# Mutating a minibinder against a Cytophagales metallophosphoesterase

Target metallophosphoesterase: MHLIAIGDIHGRDVWKEVKEKPSDKLIFVGDYVDPHRPIPDDRVIRNLEEIIEFRRQEPDRVVLLLGNHDAQYLHFPNYSCSGYRPDLQSVYGKIFQDNHDLFQIAFQYKKTLFTHAGVSGKWYSHHRDIWPLFPANTFADTLNSVYQSEHRDVLFEAGAVRGGSDRCSGPIWADKSETQRDYFIFHQVVGHSRVPYITRMGGPVASITYIDVFDTQVDIYEVFG

Starting binder: GEEFTEEAFEILNDFLNSAENFMNMLENDGFDEDDEEFTAAVLRIFEDMFDDMMEDMREAKEQ

In silico complex, binder last:
Amino acid sequence: MHLIAIGDIHGRDVWKEVKEKPSDKLIFVGDYVDPHRPIPDDRVIRNLEEIIEFRRQEPDRVVLLLGNHDAQYLHFPNYSCSGYRPDLQSVYGKIFQDNHDLFQIAFQYKKTLFTHAGVSGKWYSHHRDIWPLFPANTFADTLNSVYQSEHRDVLFEAGAVRGGSDRCSGPIWADKSETQRDYFIFHQVVGHSRVPYITRMGGPVASITYIDVFDTQVDIYEVFG
Amino acid sequence: GEEFTEEAFEILNDFLNSAENFMNMLENDGFDEDDEEFTAAVLRIFEDMFDDMMEDMREAKEQ
């Protein structure tokens, strides 16, 4: 198995070069919209549509994770975050809603867990009563089931480091400071926290790798096994 | 300490169920008990679960 994980998009089209590299899976970690630097709105919209079309053309290869910037339009008025564009809500909301079944909270291959921001041990433990309600073969499947349930909100919790009021952040919001020394029991691969280069914390059995690097370089994370 | 109510018993049972669920996840994924950092991560999860359970107990006692 050869997996490629691509960091936060934010309207960038670098994924078009990455898609040409052979792989069994290509995982987008989310945040497809709300660019950090000026990009014309029509280009950002078209880029999102092209990513969705790519997923539809290669459904066995392409995995689309949901980021906090995407969720704010998909689930309006819930889960808002900085950089919200009220003038683009109708366009983004329609695109995400029409294609909502293509986006998921987590993906897992063996002990490698992919989420937008990361699962901290503290967040897992705080919501300990939820997990037995959603039995599944993988924890990623449990997270995706929680997203479809009445317990969805816990996934979008945001702690003080990210400007929220929750006790700790969930897998859509967790800051690097919340996960880097509390990275749970998987090999995690996450975006959301900007880093200048791909950064790995942990050891040979459990770790977390931050791949939101496109502000500084074009690089991707590869998993073999 | 203060005498526990039925709420305190439910809090303890929920903790035990949650801990069992976590142990089942570890067994299914085939964890390596010889790795010191992995073992420490597992213990932190149990400690955090326990600490949260104790906070729930303290809140129940203050009713």

The site includes a helical stretch carrying Y124, S125, R128, W131 and P132, hydrophobic loop residues F184, I185, F186 and V205, and the basic K111 and R167. The binder lays two helices against it. Residues numbered above 100 here are the target's, and the rest are the binder's.

All structures and binding effects come from computation, not experiment. Each mutant is made from the working design, the best so far, and compared with it.

## S18Y/D29M/M49I

Problem: S18 hydrogen-bonds to R128 and D129, D29 grazes K111 and F186, and M49 rests on Y124, S125 and R128. Do these mutations tend to improve or spoil predicted binding?

Solution: They spoil it badly, and no reliable pose emerges. Bulky tyrosine and branched isoleucine may fit poorly around R128.

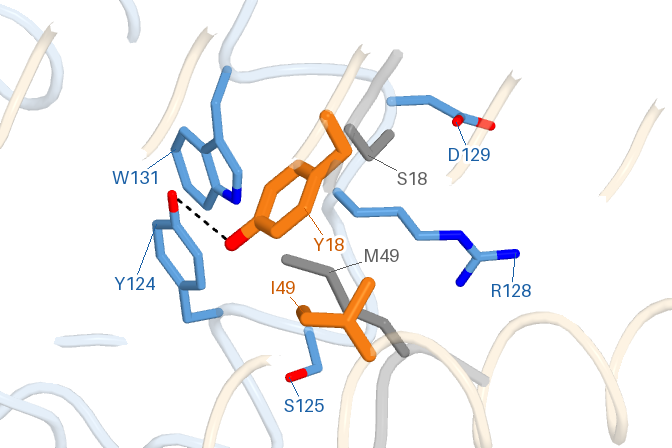
S18Y and M49I near Y124, S125, R128 and D129, with old side chains gray, new ones orange and target residues blue. In every panel, a dashed line is a polar contact in that particular model; some don't hold up in repeat predictions, and the text doesn't count them.

## N21S/I45M

Problem: N21 lies against W131 and P132, and I45 against Y124 and F184. Does this mutant show enhanced predicted affinity?

Solution: No, greatly diminished, with no dependable placement. Serine offers less surface, and flexible methionine may fill the aromatic patch less snugly.

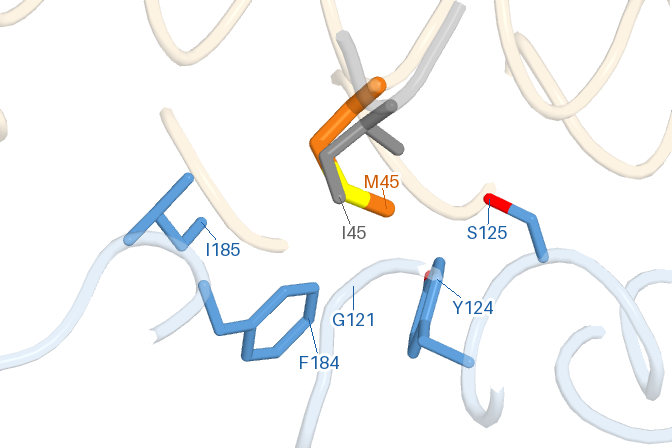
I45M beside Y124, S125 and F184.

## N13D/N21F

Problem: N13 has no steady contact, while N21 meets W131 and P132. Does this pair leave predicted binding intact?

Solution: Yes, and improves it, becoming the working design. D13 stays uninvolved, so the likelier contributor is F21, whose ring suits the same two nonpolar partners.

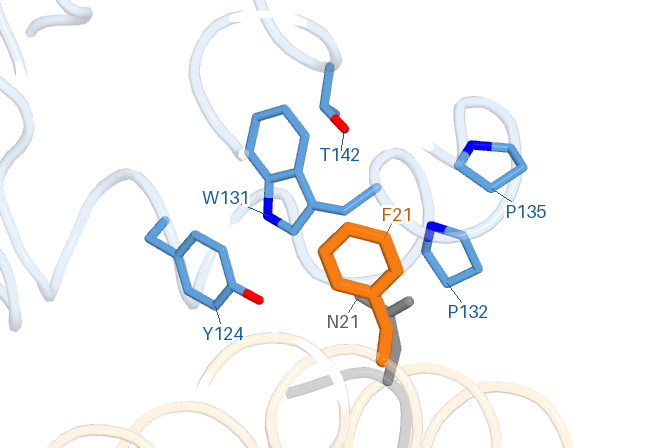
N21F beside W131 and P132.

## F15I/F21G/M53Y

Problem: F15 and M53 skim R128, and F21 covers W131 and P132. Do these mutations weaken or strengthen the modelled grip?

Solution: They weaken it sharply, leaving no trustworthy pose. Glycine removes the ring and destabilizes helices, making it a plausible cause.

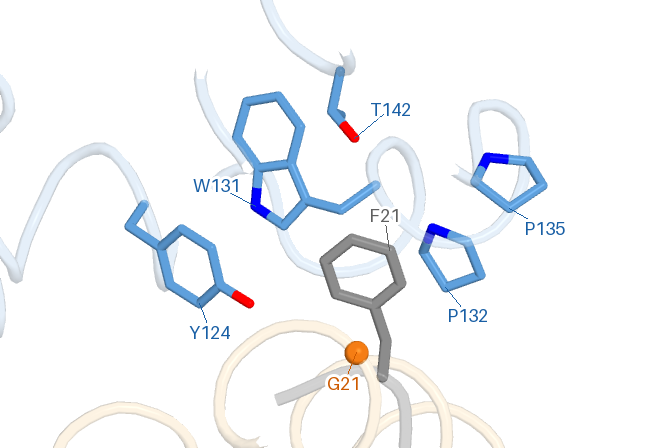
F21G near W131 and P132, with the mutant laid onto the earlier pose.

## D14Q/L26F/A41G/M53F

Problem: D14 sits against the like-charged D129, L26 touches I185, A41 brushes F184, and M53 brushes R128. True or false: mutant and working design are predicted to bind about equally?

Solution: False; the mutant binds worse. Q14 removes a repulsion and F26 and F53 keep the old partners, but G41 loses contact and G30 loses its backbone bond to K111. These losses may outweigh the relief.

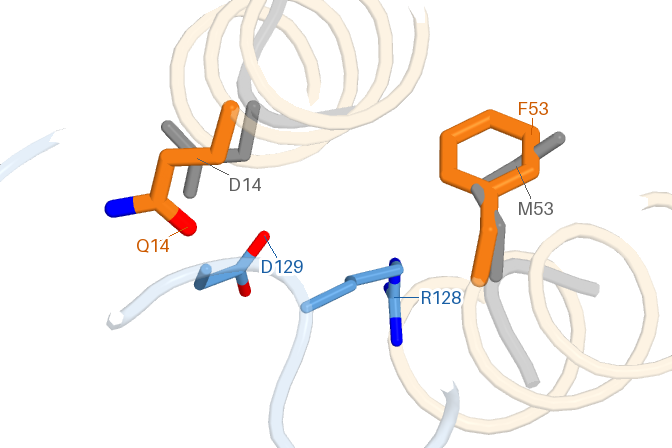
D14Q and M53F near R128 and D129.

## N17V/M49T/D52F/M53E

Problem: N17 and M53 lightly touch P132 and R128 respectively, M49 rests on S125 and R128, and D52 pairs with R167. Is binding expected to improve or suffer?

Solution: It suffers greatly, and the pose is uncertain. Threonine may not reach where methionine does, and phenylalanine may crowd position 52.

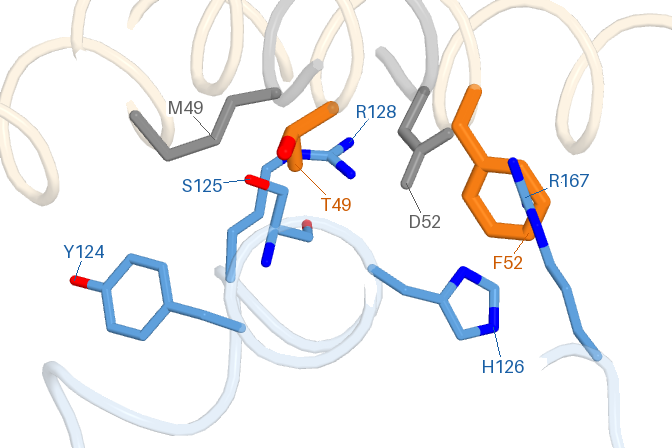
D52F and M49T near S125, R128 and R167, with the mutant laid onto the earlier pose.

## F15Q/F38V/D48N/D52W

Problem: F15 skims R128, F38 covers I185 and V205, D48 grazes K122 and S125, and D52 pairs with R167. Is computed affinity enhanced?

Solution: No, much diminished. Q15 bonds to R128, V38 keeps only V205, and N48 touches lightly. W52 spreads over K122, S125, H126 and R167, perhaps too much bulk for this polar surface. S18 and G30 also lose hydrogen bonds.

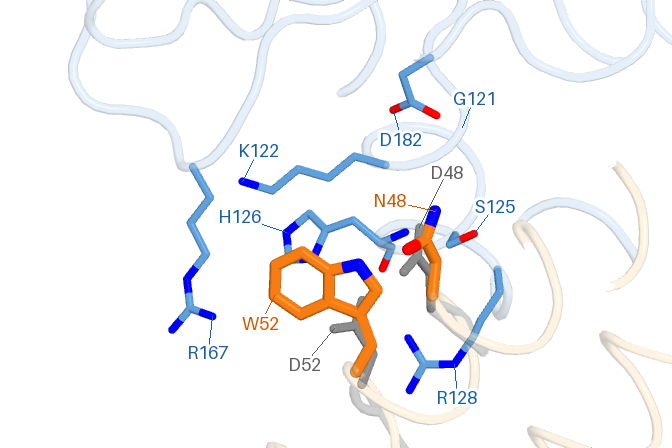
D52W and D48N near K122, S125, H126 and R167.

## D29E/F38V/D48S/D52A

Problem: D29 only brushes Q108, K111 and F186. F38 covers I185 and V205, D48 grazes K122 and S125, and D52 pairs with R167. Does predicted binding survive these mutations?

Solution: Yes, and it improves, so all four carry forward. The longer E29 hydrogen-bonds to Q108 and the F139 backbone. S48 bonds to S125 and the G121 backbone, A52 nestles against S125, and V38 retains V205. Small residues may let the second helix settle closer, though no mutation is isolated.

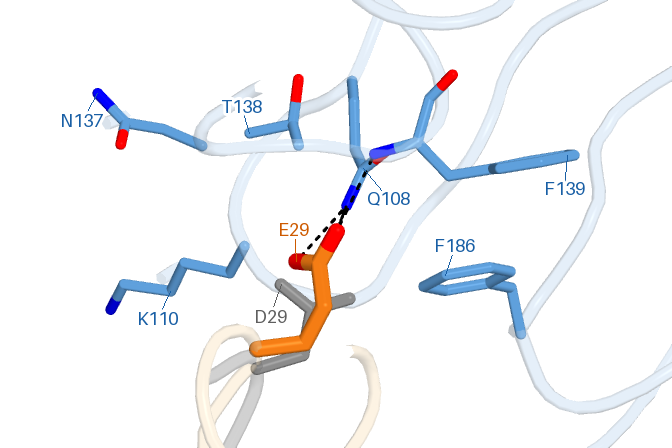
D29E beside Q108, T138, F139 and F186.

## F21Y/E29R

Problem: F21 covers W131 and P132, and E29 bonds to Q108 and F139. Does the modelled grip weaken or strengthen?

Solution: It weakens. Y21 adds a hydrogen bond to T142, while R29 switches to the I185 and V205 backbones, near the positive K111. Repulsion there may explain why G30 and F31 lose K111.

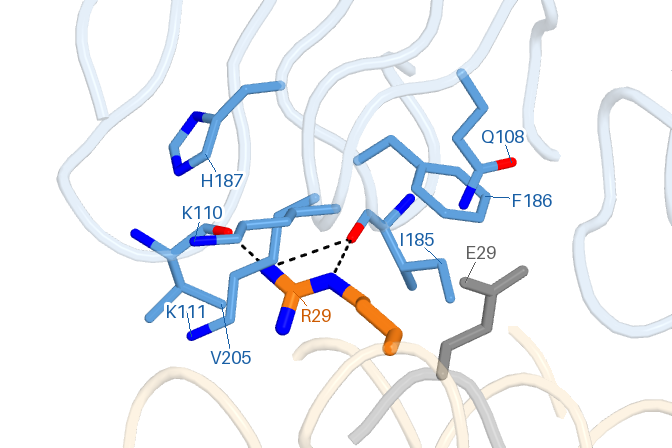
E29R near Q108, K111, I185 and V205.

## F22H/D35E/M49E/D56T

Problem: F22 contacts Y124, F184 and I185, D35 grazes V205, M49 rests on S125 and R128, and D56 pairs with R128 and R167. True or false: predicted binding stays about equal?

Solution: False; it is far worse, with no credible pose. Polar replacements for two hydrophobic residues, plus removal of the D56 charge, probably cost too much.

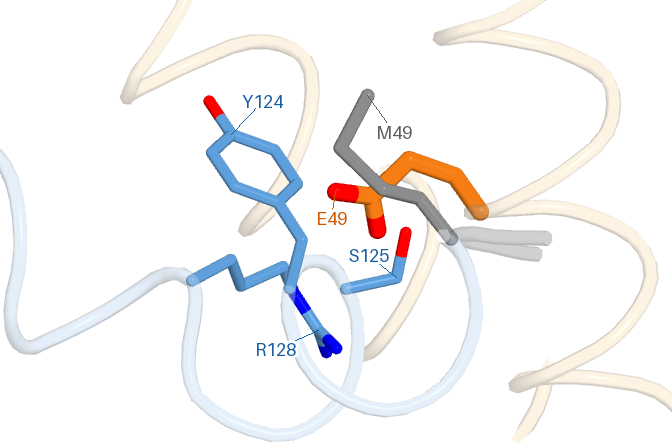
M49E beside Y124, S125 and R128.

## A8G/E33L/V42A

Problem: None of these three residues touches the target steadily. Do the mutations tend to improve or spoil predicted binding?

Solution: They improve it, giving the new working design. Only A42 reaches the target, just grazing I185. Elsewhere, M25 regains F184 and R44 shifts its hydrogen bond from the F184 backbone to that of Y183. The contacts do not clearly explain the gain.

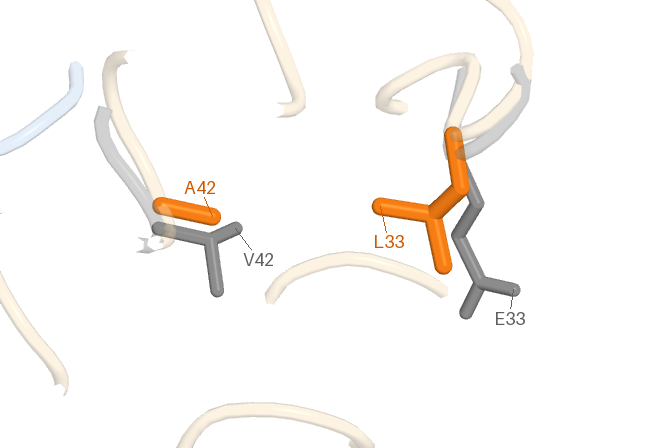
V42A and E33L, with no target residue close enough to draw.

## F21V/V38L/A52D/D56K

Problem: F21 covers W131 and P132, V38 touches V205, A52 touches S125, and D56 pairs with R128. Does this mutant show enhanced predicted affinity?

Solution: No, greatly diminished. V21 and L38 keep their partners, and D52 bonds to H126 and R128. However, K56 puts positive charge beside R128, which may hurt, as may valine's smaller surface.

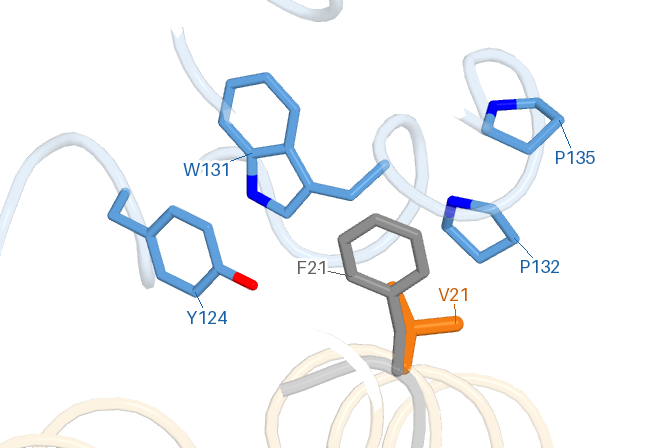
F21V beside W131 and P132.

## F22A/F31L/E37Y/E55R

Problem: F22 contacts Y124, F184 and I185, and F31 contacts K111, I185, F186 and V205. E37 lies on P204 and V205, and E55 pairs with R167. Is computed binding left intact?

Solution: No, it is severely impaired, and no convincing pose remains. Losing two well-packed rings and setting arginine near R167 are both plausible causes.

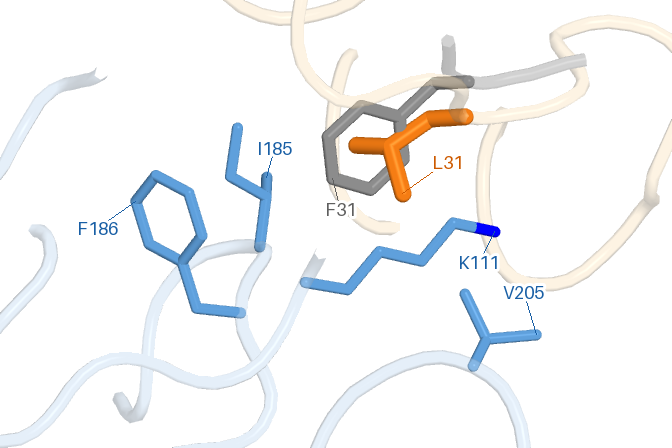
F31L among K111, I185, F186 and V205.

## S18G/A41L/R44K

Problem: S18 touches R128, A41 skims I185, V205 and A206, and R44 bonds to the Y183 backbone. Does the predicted grip weaken or strengthen?

Solution: Neither; it is essentially unchanged, and the working design stays. L41 packs against V205 and A206, perhaps offsetting the contact that G18 loosens and K44 loses.

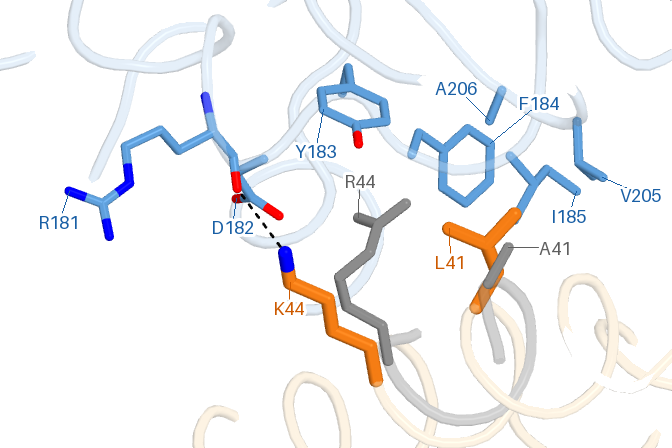
A41L and R44K near Y183, V205 and A206.

## I11D/F21M/F22M/E59T

Problem: I11 brushes R128, F21 covers W131 and P132, F22 contacts Y124, F184 and I185, and E59 pairs with R167. True or false: modelled binding stays about equal?

Solution: False; it is worse. M21 keeps only P132 and M22 only Y124, suggesting that methionine lacks the breadth of a ring. D11 makes no contact, and T59 gives up the salt bridge.

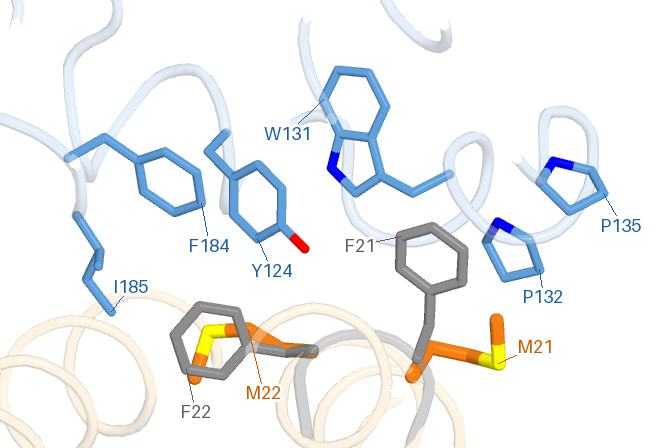
F21M and F22M near Y124, W131, P132, F184 and I185.

## D14N/E29K/G30A

Problem: D14 adjoins D129, E29 bonds to Q108 and F139, and the G30 backbone bonds to K111. Is binding expected to improve or suffer?

Solution: It suffers. N14 removes a repulsion, but K29 finds no steady partner, and A30 touches K110 and K111 without the hydrogen bond. As with R29, positive charge seems unsuited to this lysine-lined edge.

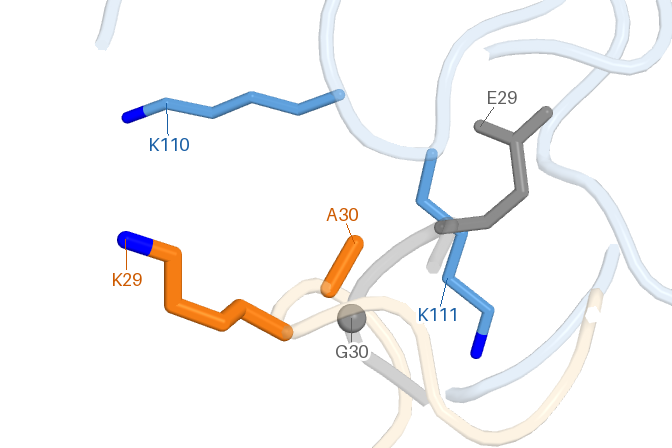
E29K and G30A near K110 and K111, with the old binder laid onto the new pose.

## The resulting design

The best design combines N13D/N21F, D29E/F38V/D48S/D52A and A8G/E33L/V42A. It has a confidently modelled interface and is predicted to bind far better than the start.

Final binder: GEEFTEEGFEILDDFLNSAEFFMNMLENEGFDLDDEEVTAAALRIFESMFDAMMEDMREAKEQ

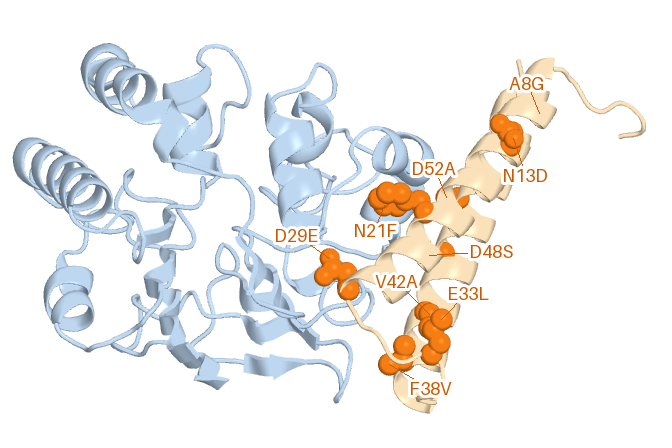
The final complex, with the target pale blue, the binder pale orange and mutated side chains as orange spheres.

## What this target wants

The predictions favor a hydrophobic center: F21 on W131 and P132, F22 and I45 on Y124 and F184, and F31 on I185, F186 and V205, supported by M25, L26 and M49. Around it, they favor E29 reaching Q108 and F139, G30 bonding to K111, small residues at 48 and 52 beside S125, and acids at 55, 56 and 59 facing R128 and R167.

They disfavor replacing the central phenylalanines or M49, large aromatics at 52, and positive charge at 29, 55 or 56. Because every mutant carries several mutations, these preferences are inferences from combinations.